# An antibody Fv against a Brassicaceae F-box protein

The binder covers a surface made mostly of loops, where charged side chains lie beside aromatic rings, with helices contributing at the edge. This surface belongs to an F-box domain-containing protein from Brassicaceae, possibly just one domain of it. The structures and outcomes here are all model predictions, and experiments might show different effects on binding.

Target: MITRQALVEALVKLPLLEELELSQCSLAEESLKVVCQSCPNLKTLKLNKFGHRADLGIVSDVVALAISETMRGLVHLQLVGNYLTNSGLNAILDNCPNLEHLDLRRCFNLNLVGDLEKRCLERIKYLRRPNDSTLDYPFHATIVAMDS

Starting Fv: VH: DVQLQESGPSLVKPSQTLSLTCSVTGDSLTDNNWSWIRKFPGNRLEYMGYVNYEGKTGYNPSLKSRISITRDTSKNQYYLDLNSVTTEDTATYYCANLNLDYWGQGTLVTVSA VL: DIVLTQSPATLSVTPGNSVSLSCRASQSLKEDLHWYQQKSHESPRLLIKYINQLQSGIPSRFSGSGSGTDFTLSINSVETEDFGMYFCQQDSSSPRTFGGGTKLEIK

A model of the two together, with the target as the first chain:
Amino acid sequence: MITRQALVEALVKLPLLEELELSQCSLAEESLKVVCQSCPNLKTLKLNKFGHRADLGIVSDVVALAISETMRGLVHLQLVGNYLTNSGLNAILDNCPNLEHLDLRRCFNLNLVGDLEKRCLERIKYLRRPNDSTLDYPFHATIVAMDS
Amino acid sequence: DVQLQESGPSLVKPSQTLSLTCSVTGDSLTDNNWSWIRKFPGNRLEYMGYVNYEGKTGYNPSLKSRISITRDTSKNQYYLDLNSVTTEDTATYYCANLNLDYWGQGTLVTVSA
Amino acid sequence: DIVLTQSPATLSVTPGNSVSLSCRASQSLKEDLHWYQQKSHESPRLLIKYINQLQSGIPSRFSGSGSGTDFTLSINSVETEDFGMYFCQQDSSSPRTFGGGTKLEIK
């Protein structure tokens, strides 16, 4: 079992990393920011949590802003259960021009309508929306880190 | 391995504040979200509330005026305070993570004069 | 609050037989229905998340099904270790709520 500190220490040594998945094994948002800054070449990022509908009032764009500030080459993004808002999503869309796959299931602070919905549909080839089914998603702990 | 353990008094008098501590090992409080749940005599479970990794809280509306959940990240502990208790607050109290897949062993608190 | 009604309240079964436990919600839950087991003197144990996602370490004789407001936990060939309380739990709406439980006991 990898401690969270050991995981961050390992990832900061992998600047050429192209794929990272951290599912159901939460890192603090400050640690995710450090990982993002250390791995600017990520093409695929999956950061998945449960994302409970019952958790109204928990909002945070820290992860979304960290992605938008560092991962300009991102192609595939999965953020199941993230607390981001429309503002955080707009920041990702503004700063990740190569994004083609976007999974926002269980991101219940999003209101994907109007201009934001249009931006997503015009930019994203494979979009999963906040209320889309998760029956095909296994919700188990997963750590994957791959370079090309 | 993540482990949670409740501690506090087993007997509280009516009108007093019920105060419990959850000690967490194997995880940092800032790496997860943490809950309190109670089980009444007769097997009824009630979700009481949470404190998230940033220290923000959410409470069951039925308890909102009486409940406070706080934490001390330096001790890796989080706390339940339930004010103005009555005999109807007699229950086994559990700490757990927000996803409710890691639970403490539970502690019985009896409210009696 | 979403009310979860579990039936039957008590279910007596001979080991080796199969059973189904019902949970009915007062409004649609989509996929946000979970199942727990609680044996005497133990904490609740998560069995199934999101209707049918069997959790790690849980025997394959347990399964979940249902949709909308009607959900079922099935135990194929009950073993003596399976006796105890079973609860459904929802987090589709705040606050989180639990069902009243079904006691599974030896016949």
């Amino acid at each position: 079992m990898i401690t969270r500190q050991a995981l961050v220490e390992a990832l900061v040594k992998l600047p050429l990393l192209e794929e990272l998945e951290l599912s159901q094994c939460s890192l603090a948002e400050e640690s995710l920011k450090v990982v993002c800054q250390s791995c600017p070449n990520l093409k695929t990022l999956k950061l998945n949590k449960f994302g409970h509908r019952a958790d109204l009032g928990i909002v945070s764009d820290v992860v979304a802003l960290a992605i938008s500030e560092t991962m300009r080459g991102l192609v595939h993004l999965q953020l199941v259960g993230n607390y981001l808002t429309n503002s955080g999503l707009n920041a990702i869309l503004d700063n990740c021009p190569n994004l083609e796959h976007l999974d926002l299931r269980r991101c219940f602070n999003l209101n994907l309508v109007g201009d934001l919905e249009k931006r997503c549909l015009e930019r994203i080839k494979y979009l999963r929306r906040p209320n889309d089914s998760t029956l095909d998603y296994p919700f188990h702990a997963t750590i994957v880190a791959m370079d090309s | 391995d993540v482990q949670l353990q409740e501690s506090g008094p087993s007997l509280v008098k009516p009108s007093q504040t019920l105060s419990l501590t959850c000690s967490v090992t194997g995880d940092s409080l800032t790496d997860n979200n943490w809950s309190w749940i109670r089980k009444f005599p007769g097997n009824r479970l009630e979700y009481m509330g949470y404190v998230n990794y940033e220290g923000k809280t959410g409470y069951n509306p039925s308890l909102k005026s009486r409940i406070s959940i706080t934490r001390d990240t330096s001790k890796n502990q989080y706390y339940l305070d339930l004010n103005s208790v009555t005999t109807e607050d007699t229950a086994t109290y559990y700490c757990a993570n927000l996803n409710l897949d890691y639970w403490g062993q539970g502690t019985l608190v009896t409210v009696s004069a | 609050d979403i009310v979860l009604t579990q039936s039957p309240a008590t279910l007596s079964v001979t080991p080796g037989n199969s059973v189904s436990l019902s949970c009915r919600a007062s409004q649609s839950l989509k996929e946000d229905l979970h199942w727990y087991q609680q044996k005497s003197h133990e904490s609740p144990r998560l069995l199934i998340k999101y209707i049918n996602q069997l959790q790690s370490g849980i025997p394959s004789r347990f399964s979940g099904s249902g949709s909308g407001t009607d959900f079922t936990l099935s135990i194929n060939s009950v073993e003596t270790e399976d006796f105890g309380m079973y609860f459904c739990q929802q987090d589709s709406s705040s606050p989180r709520t639990f069902g009243g439980g079904t006691k599974l006991e030896i016949k």

Binder residues are marked VH or VL and numbered sequentially along each chain; unmarked residues are the target's. Each step is compared with the parent, the best design up to that point.

## Around R4 and the H52–R53 loop

What happens when VH D31→M, VL D32→Q and VL R96→Y are combined? VH D31 forms a salt bridge with R4, VL D32 pairs with R53 and R106, and VL R96 pairs with D55. The variant ranks far lower and has no reliable pose. Every mutation removes a charge that complements the target, which probably explains the loss, though their shares cannot be separated.

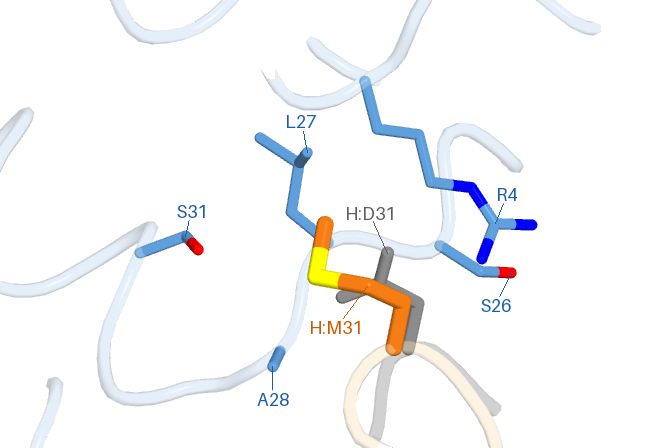
VH D31→M near R4, S26 and A28, with the old side chain gray, the new one orange and target residues blue. These views use one predicted model apiece and draw its polar contacts as dashes; the text counts only contacts that most of the models share.

How does the design respond to VH N32→R, VH L98→F and VL K30→F? VH N32 has no lasting contact, VH L98 grazes D55, and VL K30 lies against R53 despite their matching charges. This step is predicted to bind much more tightly and becomes the parent. VH F98 packs against H52 and L56, and VL F30 meets R53 without repulsion. VH N33, VH Y50 and VH N52 also engage L56. These gains seem to outweigh the placing of VH R32 near the positive R4 and the loss of polar links to E29, H52 and D55. No single mutation can take the credit.

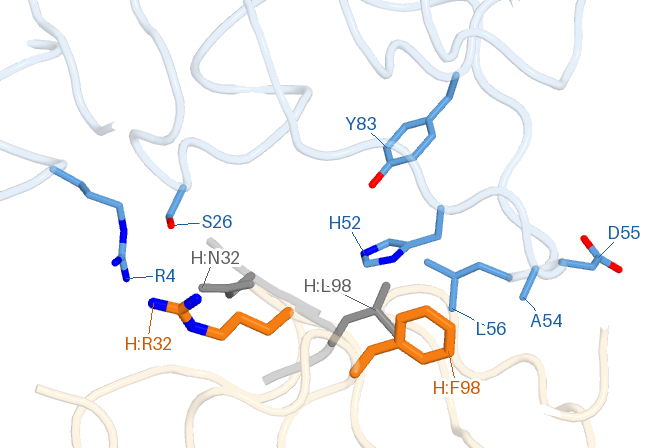
VH L98→F and VH N32→R with R4, H52, D55 and L56.

Does a hydroxyl matter in VL F30→Y, where the CDR-L1 ring rests on R53? The variant ranks higher and is carried forward as the parent. Tyrosine keeps the packing on R53, while VL I51 loses touch with L135. Its more polar ring may suit this charged neighborhood, but no new contact accounts for the gain.

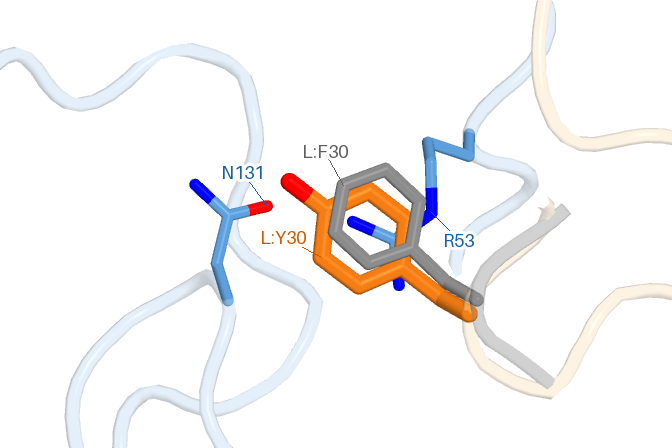
VL F30→Y beside R53 and N131.

What about VL E31→G next door? The glutamate forms a salt bridge with R53, hydrogen-bonds to S133 and the T134 backbone, and packs against L135. Predicted binding is much weaker, and no dependable pose emerges. Glycine can supply none of these side-chain contacts and may also loosen CDR-L1.

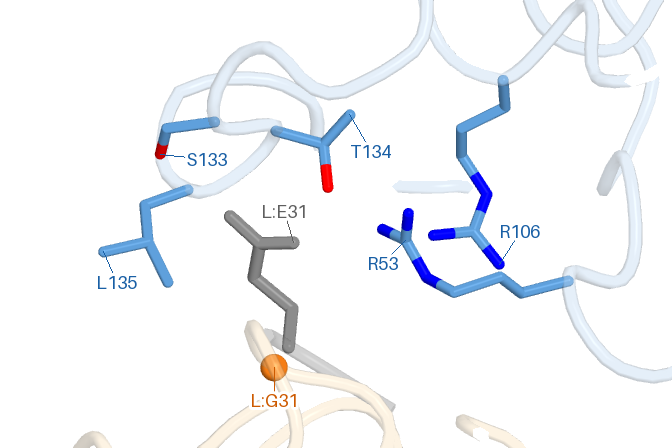
VL E31→G laid onto the parent's pose, with R53, S133, T134 and L135.

## The heavy chain and CDR-L3 along F50 to I58

How do VH Y50→W, VH Y53→D and VH F98→N fare together? VH Y50 packs against L56 and hydrogen-bonds to its backbone, VH Y53 lies on I58 and Y83, and VH F98 covers H52 and L56. The combination ranks far lower. VH W50 meets I58 instead, VH N98 hydrogen-bonds to D55, and VH D53 sits near the similarly charged E29. VH D31 also loses R4. Reduced packing around L56 and added repulsion are plausible causes.

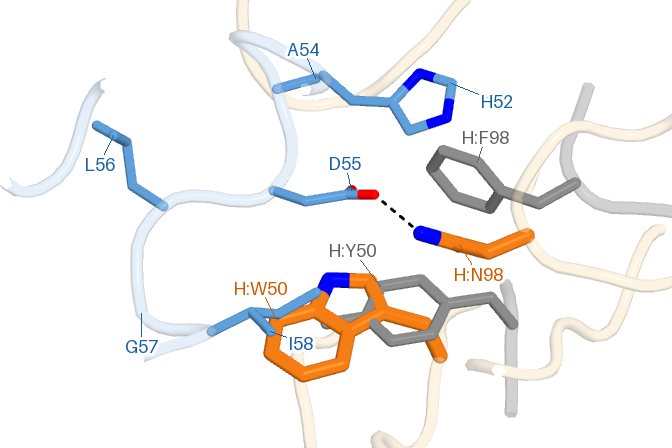
VH Y50→W and VH F98→N with H52, D55, L56 and I58.

What does VH N99→F do in CDR-H3, where asparagine packs against F50 and hydrogen-bonds to H52? It is predicted to bind far more weakly, with no trustworthy pose. Phenylalanine cannot make that hydrogen bond, and its ring may be too bulky for the parent's arrangement.

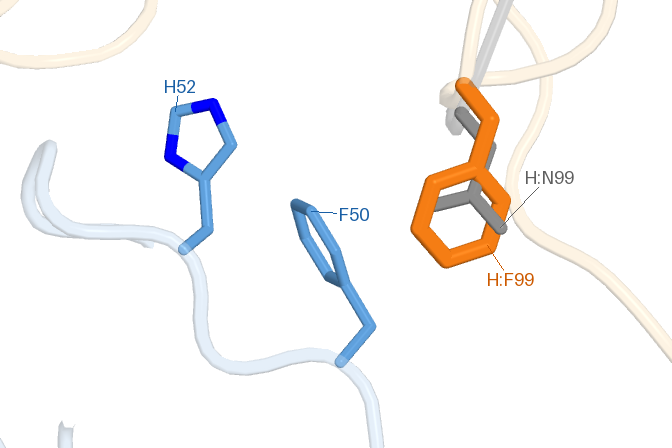
VH N99→F beside F50 and H52.

Does VL S93→A change anything, given that this CDR-L3 serine only brushes A54? The ranking is about the same, and the parent stays. Alanine makes equally faint contact, so the hydroxyl appears to contribute little.

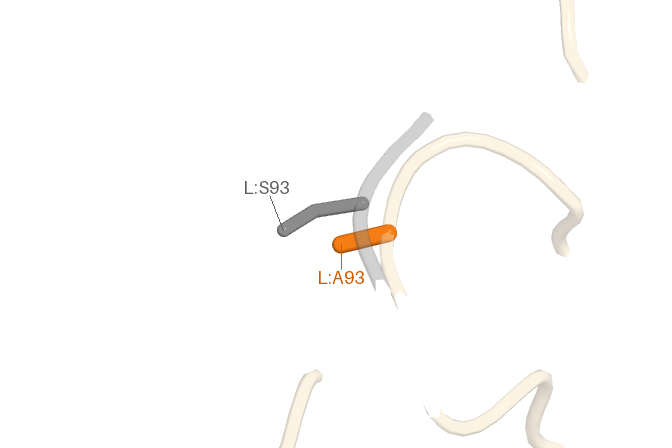
VL S93→A, with no target residue near enough to draw.

What follows from VH Y50→M, VH F98→E and VL S93→I? Both heavy-chain rings pack against L56, VH F98 also meets H52, and VL S93 skims A54. The design ranks far lower. Its pose shifts, leaving VH M50 on I58 and VH E98 with a backbone hydrogen bond to H52, while VL I93 stays peripheral. VH D27 loses its salt bridge to R4, and VH E54 approaches the negative E29. Removing the rings around L56 probably matters more than the light-chain mutation.

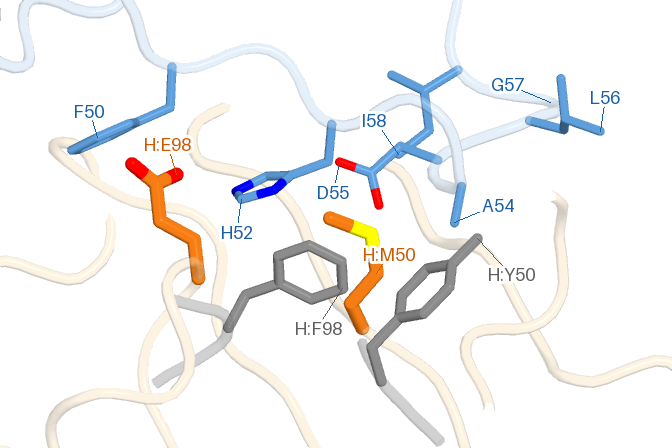
VH F98→E and VH Y50→M with H52, D55, L56 and I58.

And VL S93→R, which puts a long, charged side chain at that light contact with A54? Predicted binding is essentially unchanged, so the parent is kept. Arginine hardly reaches the target either, suggesting that it points into solvent. VL E31 gains a hydrogen bond to T134 while letting go of S133 and L135.

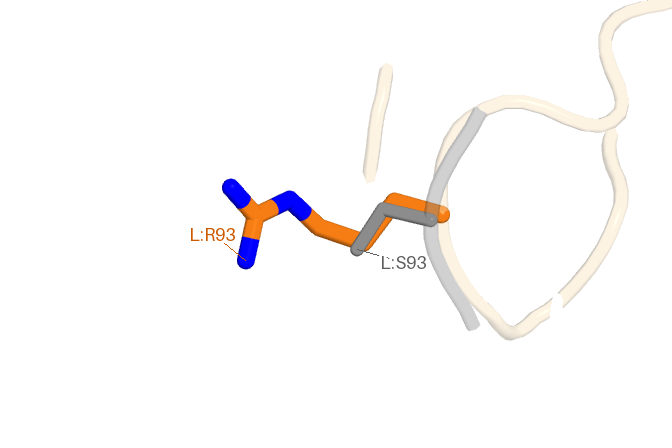
VL S93→R, with no target residue within drawing range.

What is the effect of VH N99→Y, VL D32→S and VL S92→N? VH N99 contacts F50 and H52, VL D32 pairs with R53 and R106, and VL S92 just grazes R53 and A54. The variant ranks lower. In a shifted pose, VH Y99 packs against S26 and F50, and VL N92 hydrogen-bonds to R53 and the A54 backbone. VL S32 holds nothing steadily, however, and VH D27 loses R4. The new contacts apparently do not make up for the missing salt bridges and hydrogen bond to H52.

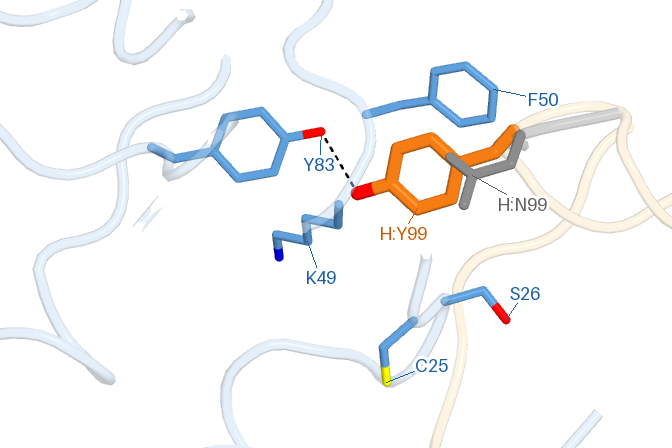
VH N99→Y near S26, F50 and Y83, with the old binder laid onto the new pose.

## CDR-L1, CDR-L3 and CDR-H2 around R53 to I58

How does VL Y30→L compare, putting a branched side chain where the ring lies on R53? It is predicted to bind much more weakly and yields no convincing pose. Hydrophobicity alone seems insufficient here. A flat aromatic face can lie along arginine and interact with its positive charge, which leucine cannot match.

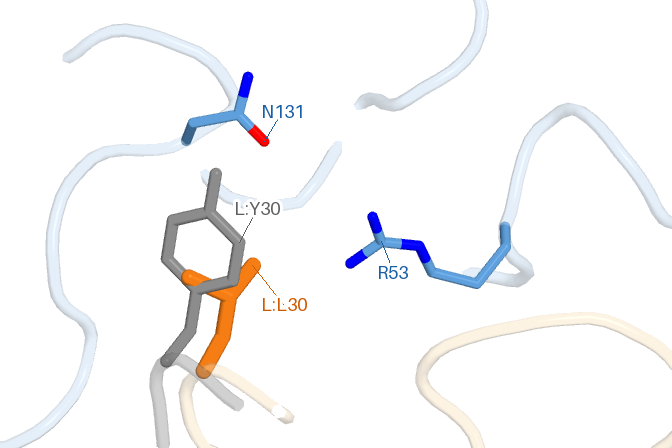
VL Y30→L beside R53 and N131.

What comes of VL S94→T, where serine hydrogen-bonds to the D55 backbone? The variant ranks about level with the parent, which remains in place. Threonine keeps the bond, and its extra methyl group appears to be tolerated.

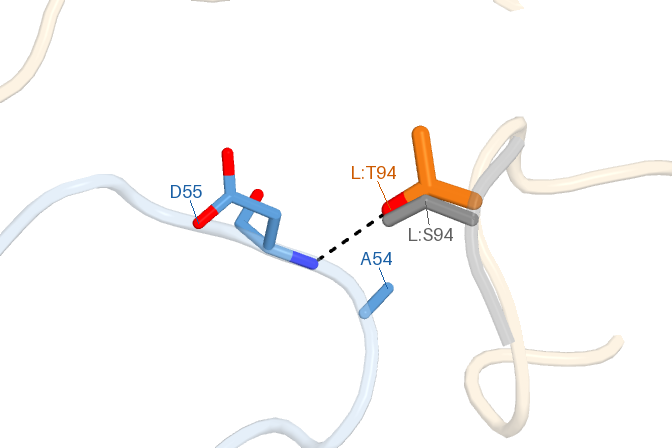
VL S94→T with A54 and D55.

What if VH N52→T, VH Y53→F and VL S94→A come together? VH N52 hydrogen-bonds to the L56 backbone and packs against L56 and I58, VH Y53 rests on I58 and Y83, and VL S94 bonds to the D55 backbone. This step ranks lower. VH F53 preserves its packing, but VH T52 retains only I58 and VL A94 merely brushes A54. Losing the bonds to the D55 and L56 backbone is the likeliest cost, despite a new one from VH K56 to the G57 backbone.

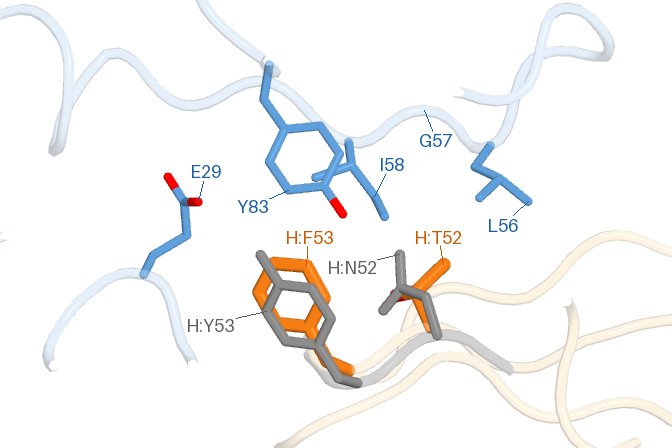
VH Y53→F and VH N52→T with L56, G57, I58 and Y83.

Where do VH N52→F, VH F98→T and VL E31→D leave the design? VH N52 holds L56 and I58, VH F98 packs against H52 and L56, and VL E31 links R53 with the stretch from S133 to L135. Predicted binding is far weaker. VH F52 lies on D55 and I58, and VH T98 scarcely reaches H52. The shorter VL D31 keeps R53 and T134 but misses S133 and L135. Although VL R96 regains its salt bridge with D55, the loosened hold on L56 probably costs more.

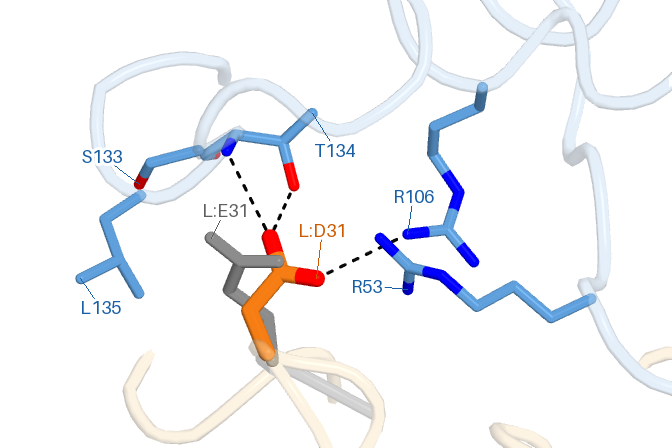
VL E31→D with R53, S133, T134 and L135.

Does branching make a difference in VL S93→T, at the serine that skims A54? The rank hardly moves, and the parent is retained. Threonine likewise makes little contact, consistent with an exposed position.

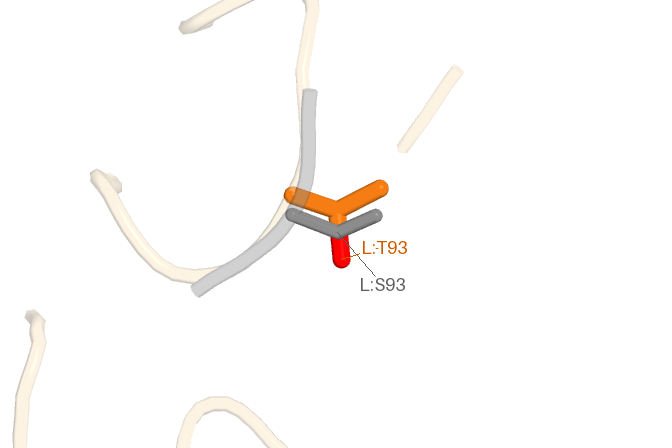
VL S93→T, with no target residue close enough to show.

## Both chains across R4, F50 and R53

What do VH D27→N, VH F98→L and VL Y50→W do as a set? VH D27 pairs with R4, VH F98 lies on H52 and L56, and VL Y50 in CDR-L2 packs against F50, R106 and F139. The variant ranks far lower and lacks a credible pose. The lost charge, reduced packing in CDR-H3 and crowding by tryptophan could each contribute.

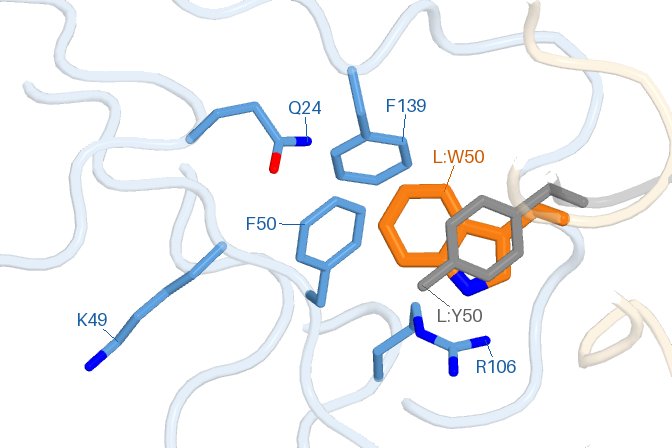
VL Y50→W near F50, R106 and F139.

How do the chemically similar replacements VH F98→L, VL Y30→F and VL E31→D add up? The existing residues contact, respectively, H52 and L56, R53 alone, and R53 with S133 to L135. The design is predicted to bind much more weakly, and its pose is uncertain. Phenylalanine at VL 30 has already ranked below tyrosine, and the smaller leucine and shorter aspartate may compound that cost.

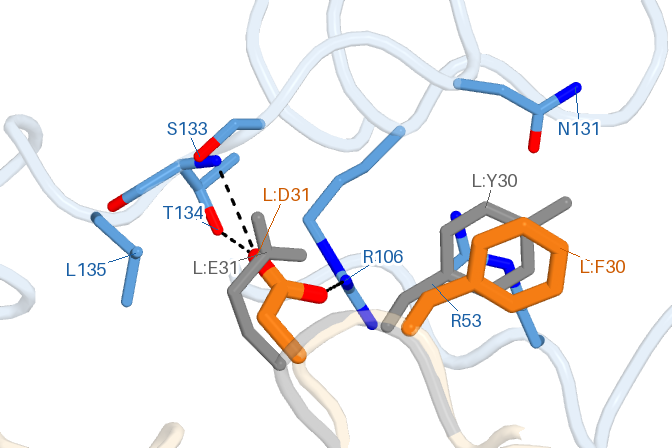
VL E31→D and VL Y30→F with R53, N131, S133, T134 and L135.

## What the surface asks of a binder

The best design carries VH N32→R, VH L98→F and VL K30→Y. It ranks far higher than the start, with a moderately confident predicted interface.

Best design: VH: DVQLQESGPSLVKPSQTLSLTCSVTGDSLTDRNWSWIRKFPGNRLEYMGYVNYEGKTGYNPSLKSRISITRDTSKNQYYLDLNSVTTEDTATYYCANFNLDYWGQGTLVTVSA VL: DIVLTQSPATLSVTPGNSVSLSCRASQSLYEDLHWYQQKSHESPRLLIKYINQLQSGIPSRFSGSGSGTDFTLSINSVETEDFGMYFCQQDSSSPRTFGGGTKLEIK

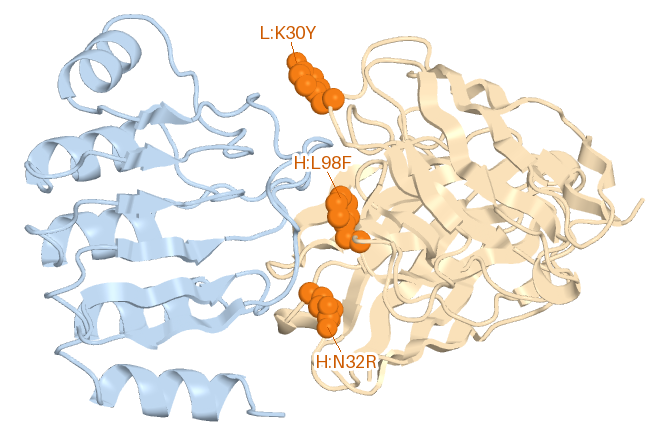
The whole final complex, with the target pale blue, the binder pale orange and side chains that differ from the start as orange spheres.

The predictions favor an aromatic ring against R53, preferably tyrosine at VL 30. Beside it they favor glutamate at VL 31, long enough to link R53 with S133 to L135, and a small polar residue at VH 99 that can hydrogen-bond to H52. Single mutations support these choices: leucine at VL 30, glycine at VL 31 and phenylalanine at VH 99 all rank far lower.

Combined mutations give less direct support for enclosing L56 with VH F98, VH Y50 and VH N52, and for keeping acids at VH 27 and VH 31 for R4 and at VL 32 for R53 and R106. VL Y50 packs against F50 and F139 but is never changed alone. VL 94 accepts serine or threonine for its bond to the D55 backbone, and VL 93 tolerates varied side chains. The changes to avoid are those that strip acids from the target's arginines, uncover L56 or bring negative charge near E29.